# Side-chain substitutions in a minibinder against Lachancea LALA0S03e03334g1_1

The starting design is an 87-residue minibinder with two helices, and it has no reliably modelled position on its target, the Lachancea protein LALA0S03e03334g1_1. All structures and binding effects here are computed rather than measured, so they may be mistaken.

Target sequence, possibly one domain of the protein: MREGPIVHVLEDAGTLNYKPFWLASNDKLEESILEIFSFGRVKDVPEELRCEFTDRMWTKLRVLTILELFCRYRTISFAEVQVECELESAFEVEQLAMRVGKWVDFQIDQVNREIQVLRCYEGRDVYNGEKQLRLVRDVDTRLTLLEDLTAWKKRLENEI

Starting binder: SLSEEEIKELEKKLKELYDEFFKYSNKFIVAYNSYNIDAQDAEKAGKISKEEAEEDLKLIETIKKYLDEIEELLIKIKKIYEKKKKN

This is the structural model for those sequences.
Amino acid sequence: MREGPIVHVLEDAGTLNYKPFWLASNDKLEESILEIFSFGRVKDVPEELRCEFTDRMWTKLRVLTILELFCRYRTISFAEVQVECELESAFEVEQLAMRVGKWVDFQIDQVNREIQVLRCYEGRDVYNGEKQLRLVRDVDTRLTLLEDLTAWKKRLENEI
Amino acid sequence: SLSEEEIKELEKKLKELYDEFFKYSNKFIVAYNSYNIDAQDAEKAGKISKEEAEEDLKLIETIKKYLDEIEELLIKIKKIYEKKKKN
């Protein structure tokens, strides 16, 4: 894997969308890693696959993970980023956040150790049941999104 | 008129509603690009019919419609809360 043909794609700073590579993969090991890069987070890497990651692949998966958090939450603490991305310091949180700056508008609050997310412009692929997931769990789909919005709309109508 | 504690509770509730809307709005931005690509790729490869691709895109449009309607509801709720704070 470390010398495999997909490593340069998995290390590429500009790539957000790995689903086409995941769907095209014929190798079970590659497919597993591409599933994680498409829909997963740092925490979804099983112990037996960790040795297959280069330092640059880890950096990329951390970028994808923080992007997921920024597109999901309006306010996120440095501590939450540290846990989810396996970072040791606030400095590393700030460095990682700056790497997603072309896809997300945000402000860093160093006093409260929080990040205020203003707007997401781009994001990762959405799983739509194309193939069975083997590693990533609790993945949103377009149908679950519609279900969530339907319920949310009804709750808001009752608030009025 | 409302106490300071009651005003703070209304402001907390409004923040929670907008935080939830932010989450769904961001999910839609990401999903919109993915859904369009998936439907076009599947039709091009012959995996789904043109009619099935149109139904997938219609689902995306429905999601957008619901987000627009939810935003309108949040604007109304905000106005109601602001009136309560002043009265």
């Amino acid at each position: 894997m470390r010398e495999g043909p997909i490593v340069h794609v998995l290390e590429d700073a500009g790539t957000l969308n790995y689903k086409p590579f995941w769907l095209a993969s014929n190798d079970k090991l590659e497919e597993s890693i591409l599933e994680i890069f498409s829909f997963g987070r740092v925490k979804d890497v099983p112990e037996e696959l960790r040795c297959e990651f280069t330092d640059r692949m880890w950096t990329k998966l951390r970028v994808l993970t923080i992007l997921e958090l920024f597109c999901r939450y309006r306010t996120i603490s440095f501590a939450e980023v540290q846990v989810e991305c396996e970072l040791e310091s606030a400095f590393e949180v700030e460095q990682l956040a700056m790497r997603v700056g072309k896809w997300v508008d945000f402000q860093i609050d160093q006093v409260n150790r929080e990040i205020q997310v203003l707007r997401c412009y781009e994001g990762r692929d959405v799983y739509n049941g194309e193939k069975q997931l083997r590693l990533v769990r609790d993945v949103d789909t377009r149908l679950t999104l519609l279900e969530d919005l339907t319920a949310w709309k009804k709750r808001l109508e009752n608030e009025i | 008129s409302l106490s300071e504690e009651e005003i703070k509770e209304l402001e907390k509730k409004l923040k929670e509603l907008y935080d939830e809307f932010f989450k769904y709005s961001n999910k839609f931005i990401v999903a919109y690009n993915s859904y369009n690509i998936d439907a076009q790729d599947a039709e091009k490869a012959g995996k789904i019919s043109k009619e099935e691709a149109e139904e997938d895109l219609k689902l995306i449009e429905t999601i957008k419609k619901y987000l627009d309607e939810i935003e309108e509801l949040l604007i109304k709720i905000k106005k109601i809360y602001e009136k309560k704070k002043k009265n």

Each variant is built from and compared with the reference, the best design so far. Substitutions are always in the binder, and target residues are labelled as such.

## Variant 1: Asp56 to Glu

Asp56, in helix 2, has no assignable partner at the start. Lengthening it to Glu leaves predicted binding about the same. Glu56 forms a salt bridge with target Arg142, apparently too little to improve the interface alone.

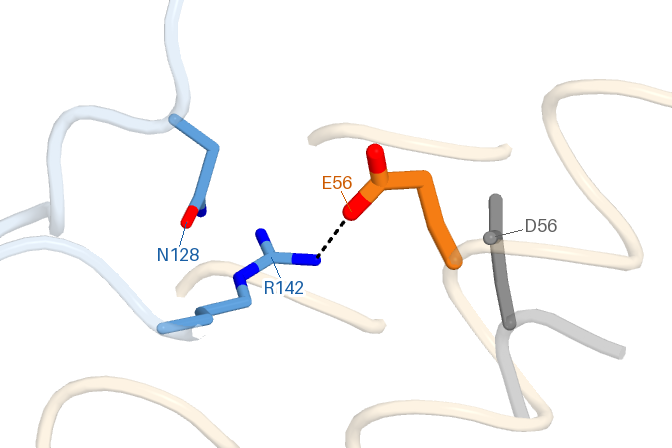
Asp56 to Glu near target Asn128 and Arg142, with the old side chain gray, the new one orange and target residues blue. Each close-up shows one of several predicted models, with close polar atoms joined by dashes; the text goes by what most predictions agree on, which may be fewer bonds.

## Variant 2: Asp56 to Ser, Ile70 to Leu, Tyr81 to Asp

These helix 2 positions have no established contacts. The variant is a poorer predicted binder. It also lacks a dependable pose, so contacts cannot explain the decline.

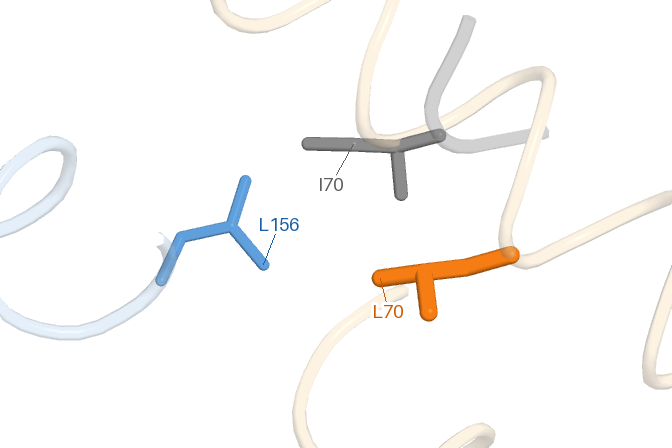
Ile70 to Leu near target Leu156, with the old binder laid onto the new pose.

## Variant 3: Lys13 to Arg, Tyr24 to Phe, Ile63 to Leu

These conservative substitutions span both helices, again without known partners. Predicted binding is essentially unchanged, and the binder's placement stays uncertain.

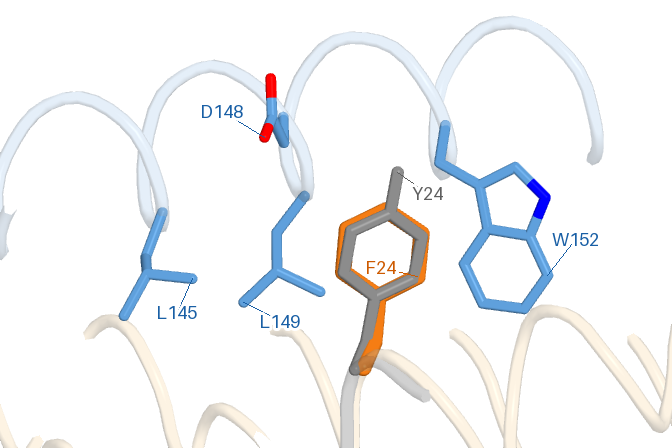
Tyr24 to Phe beside target Leu145, Asp148, Leu149 and Trp152.

## Variant 4: Tyr35 to Gln, Asp56 to Gln, Ile77 to Phe

Tyr35 lies in helix 1 and the others in helix 2, all with undefined contacts. The result is a comparable predicted binder. Phe77 rests against target Leu156, Glu159 and Ile160, while both glutamines only graze the target around Arg142.

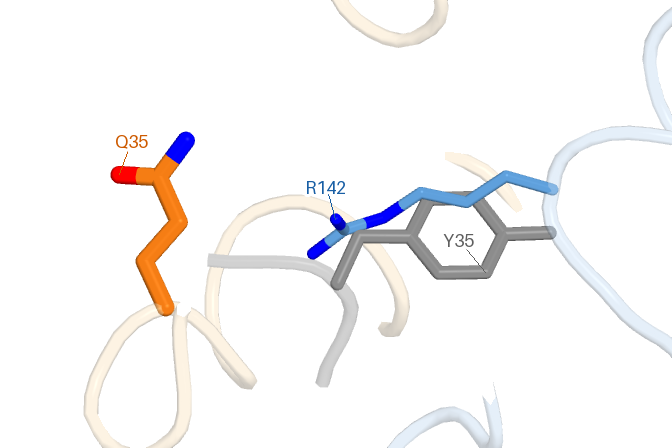
Tyr35 to Gln near target Arg142, with the old binder laid onto the new pose.

## Variant 5: Asp19 to Lys

This substitution reverses a helix 1 charge that has no settled partner. Predicted binding hardly moves, and Lys19 makes no lasting contact. The starting design remains the reference.

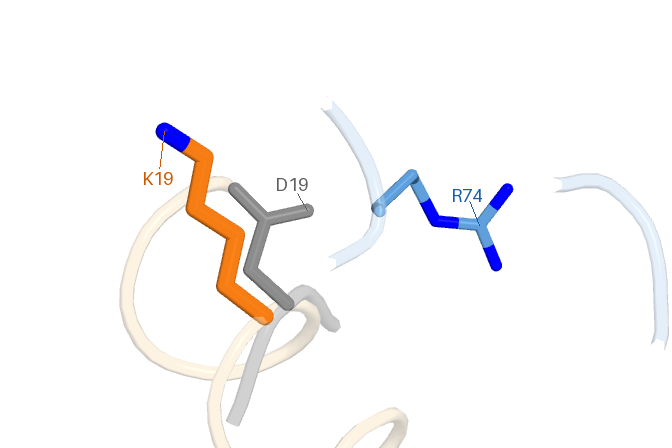
Asp19 to Lys near target Arg74.

## Variant 6: Ala31 to His

Ala31, in helix 1 and without defined contacts, trades its methyl group for a side chain bearing an imidazole ring. This is predicted to boost binding greatly, and the variant becomes the reference. His31 nestles among target Val126, Thr141, Arg142 and Leu145. Its flat, polar ring probably fills a partly hydrophobic, partly polar site that alanine cannot, anchoring the binder.

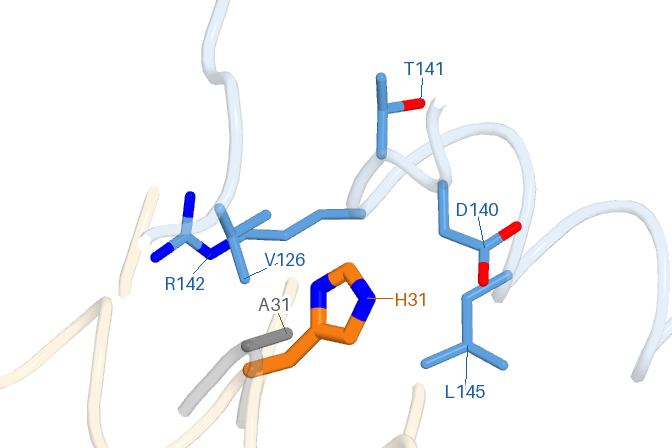
Ala31 to His among target Val126, Asp140, Thr141, Arg142 and Leu145.

## Variant 7: Ile29 to Tyr, Tyr35 to Gln, Lys76 to Asn

Ile29 lies against target Cys120, Tyr35 brushes target Arg142, and Lys76 in helix 2 meets target Ile160. Together the substitutions are predicted to diminish binding sharply. Gln35 gains target Val126 and a backbone hydrogen bond to target Arg142, but Tyr29 disengages and Asn76 nearly does. Lost packing may outweigh the gains.

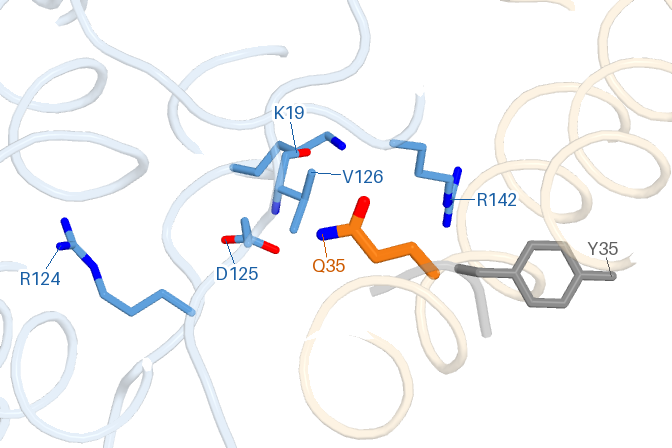
Tyr35 to Gln near target Val126 and Arg142.

## Variant 8: Asp56 to Ser

Asp56 now leans on target Arg142 and forms a salt bridge with it. Serine makes a far poorer predicted binder. It only skims target Asn128 and Arg142, and binder Asn26 loses its hydrogen bond to the target Cys120 backbone. That distant loss suggests a shifted pose, which may matter more than the bridge itself.

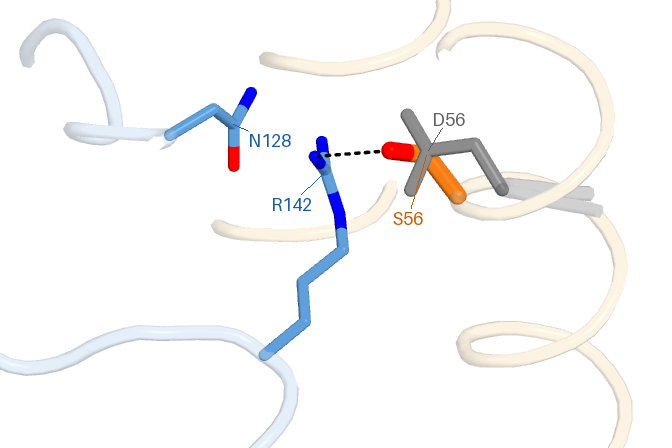
Asp56 to Ser beside target Asn128 and Arg142.

## Variant 9: Asn26 to Lys, His31 to Leu, Tyr35 to Met

In helix 1, Asn26 bonds to the target Cys120 backbone, His31 occupies its site, and Tyr35 grazes target Arg142. The combination is a much poorer predicted binder. Lys26 bonds instead to the backbone of target Phe70 and Tyr73, and Met35 contacts target Arg142. Leu31 keeps only the hydrophobic partners, target Val126 and Leu145. Disturbed polar contacts at either 26 or 31 could be responsible.

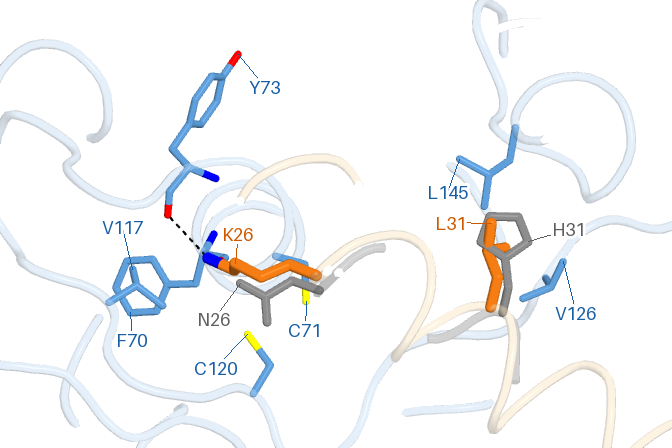
Asn26 to Lys and His31 to Leu with target Phe70, Tyr73, Cys120, Val126 and Leu145.

## Variant 10: Asn33 to Gln, Ser34 to Gly, Ile63 to Trp

Asn33 and Ser34 hydrogen-bond to the target backbone at Tyr121 and Val126, respectively, while Ile63 meets target Arg142, Leu145 and Leu146. Replacing them is predicted to diminish binding severely. Gln33 keeps its bond and adds another, but Gly34 has no hydroxyl to offer, and Trp63 exchanges target Leu146 for Leu149. Glycine's flexibility or tryptophan's bulk may unsettle the fit.

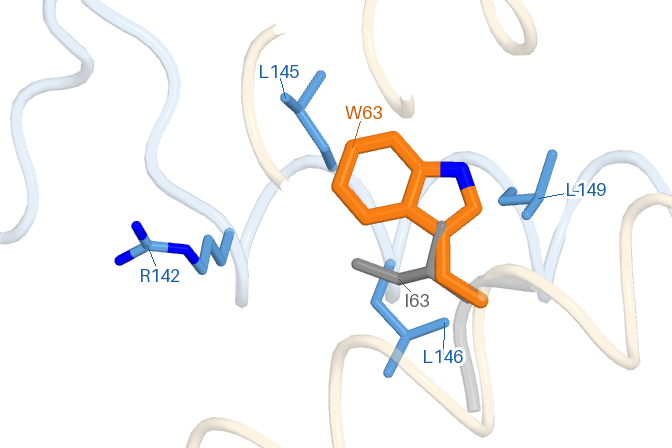
Ile63 to Trp against target Arg142, Leu145, Leu146 and Leu149.

## Variant 11: Lys27 to Pro

Lys27 lies along target Arg72 and Leu145 and pairs with target Asp140. Proline is predicted to diminish binding. It touches target Cys71 and Arg72 but cannot form the salt bridge, and its missing backbone NH probably distorts helix 1.

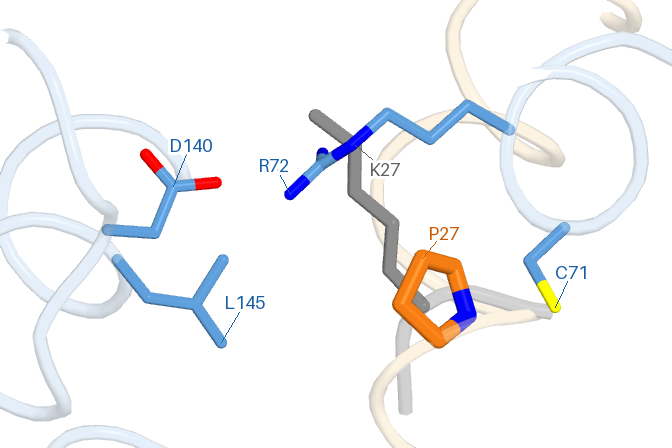
Lys27 to Pro with target Cys71, Arg72, Asp140 and Leu145.

## Variant 12: Leu17 to Val, Tyr24 to Phe, Glu69 to Phe

These residues face the target's last helix. Leu17 grazes target Trp152 and Leu156, Tyr24 covers target Leu145, Asp148, Leu149 and Trp152, and Glu69 pairs with target Lys153. The variant is a far poorer predicted binder, with no reliable pose. Losing the salt bridge or the tyrosine hydroxyl might contribute, but neither is isolated.

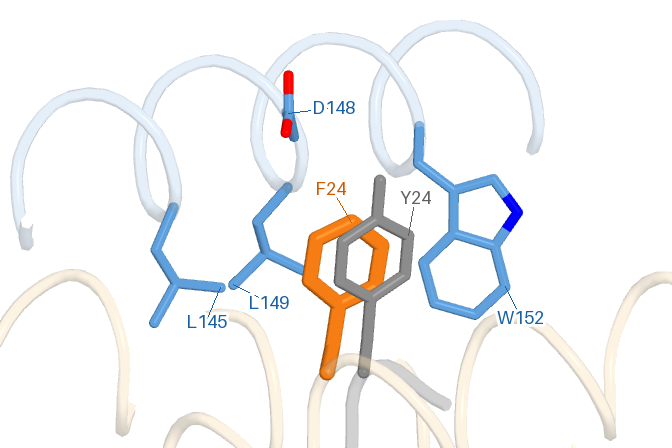
Tyr24 to Phe with target Leu145, Asp148, Leu149 and Trp152.

## Variant 13: Val30 to Asp

Val30, in helix 1, sits against target Cys71 and Gly123. Aspartate is predicted to diminish binding greatly, and the pose becomes uncertain. Burying a charge beside these uncharged residues is probably costly.

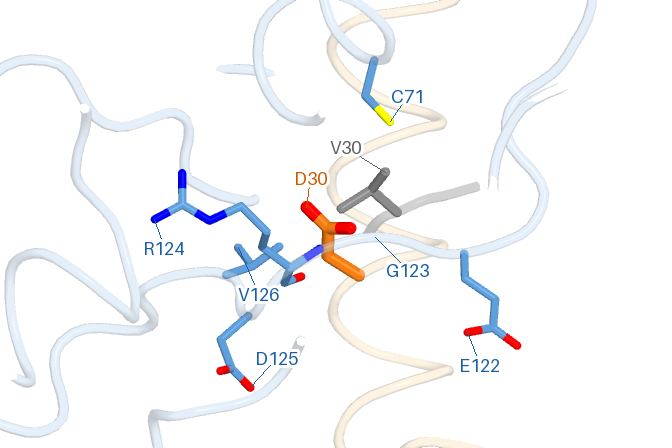
Val30 to Asp near target Cys71 and Glu122 through Val126, with the variant laid onto the reference pose.

## Variant 14: Asp19 to Ser, Phe21 to Leu, Leu73 to Met

Asp19 forms a salt bridge with target Arg74, Phe21 contacts target Trp152, and Leu73 in helix 2 meets target Leu156, Glu157 and Ile160. This is a better predicted binder, and all three substitutions pass into the reference.

Ser19 and Leu21 retain only faint contacts, and binder Asp56 loses its salt bridge. Met73 keeps leucine's partners and adds target Lys153, while binder Ser34 gains target Asp125. Methionine's flexible reach may suit the target helix, though no single substitution can be credited.

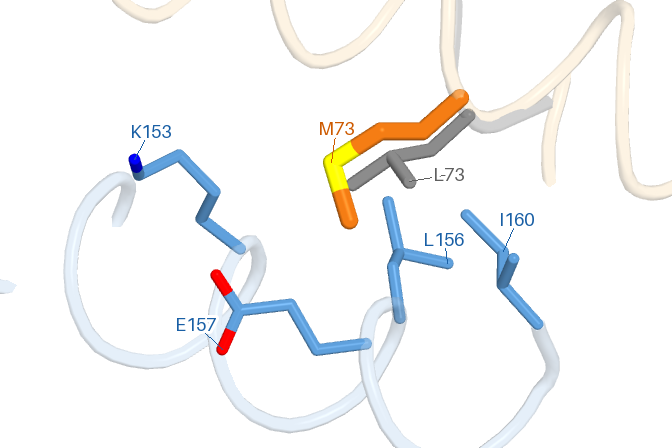
Leu73 to Met against target Lys153, Leu156, Glu157 and Ile160.

## Variant 15: Ser34 to Asn

Ser34 fits against target Asp125 and Val126, bonding to the latter's backbone. Asparagine gives a much poorer predicted binder. It still touches target Val126 but bonds to target Lys19 instead, while binder Asn26 loses its bond to target Cys120 and Ile29 its packing there. The larger side chain probably displaces helix 1 along the target loop.

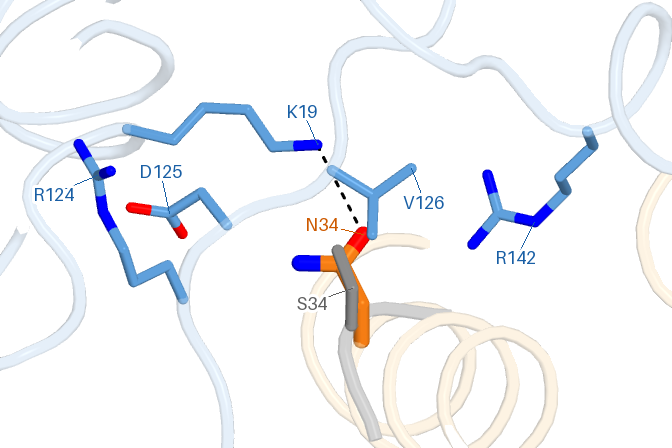
Ser34 to Asn near target Lys19, Asp125 and Val126.

## Variant 16: Lys23 to Met, Ser34 to Asn, Asp56 to Glu

Lys23 rests on target Arg72 and Tyr73, Ser34 holds the target loop, and Asp56 brushes target Asn128 and Arg142. The set is predicted to diminish binding strongly. Met23 keeps only target Arg72. Asn34 and Glu56 both bond to target Arg142, but the bonds to the target backbone at Val126 and Cys120 disappear. Asn34 is the likeliest cause, given its effect alone.

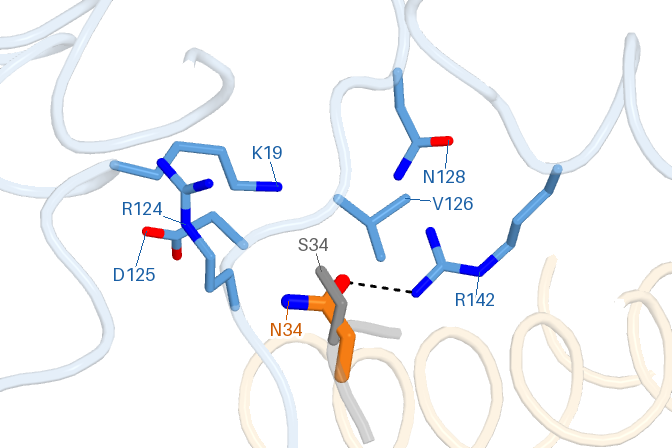
Ser34 to Asn near target Asp125, Val126, Asn128 and Arg142.

## The resulting design

Variant 14 is the best overall and a far better predicted binder than the start. It carries Asp19 to Ser, Phe21 to Leu, Ala31 to His and Leu73 to Met, and its interface is modelled with confidence.

Final binder: SLSEEEIKELEKKLKELYSELFKYSNKFIVHYNSYNIDAQDAEKAGKISKEEAEEDLKLIETIKKYLDEIEEMLIKIKKIYEKKKKN

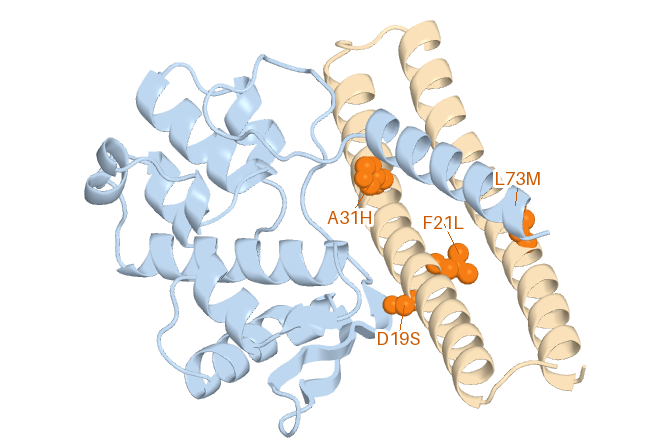
The final complex, with the target pale blue, the binder pale orange and the substituted side chains as orange spheres.

## What this target wants from a binder

On helix 1, the predictions favor histidine at 31, lodged between target Val126 and Arg142. Around it they favor a compact hydrophobic residue at 30, a small hydrogen-bonding serine at 34, and lysine at 27 facing target Asp140. Binder Asn26 and Asn33 hold the target backbone at Cys120 and Tyr121, and the Asn26 bond is missing in many poorer variants.

Binder Tyr24, Ile63, Tyr66, Ile70 and Met73 supply aromatic and aliphatic surface along the target's last helix, with Glu69 pairing with target Lys153. Aspartate is favored over serine at 56, although its salt bridge appears dispensable.

The predictions argue against a negative charge at 30, proline at 27 and the larger asparagine at 34, and against new contacts that come at the cost of existing hydrogen bonds to the target backbone.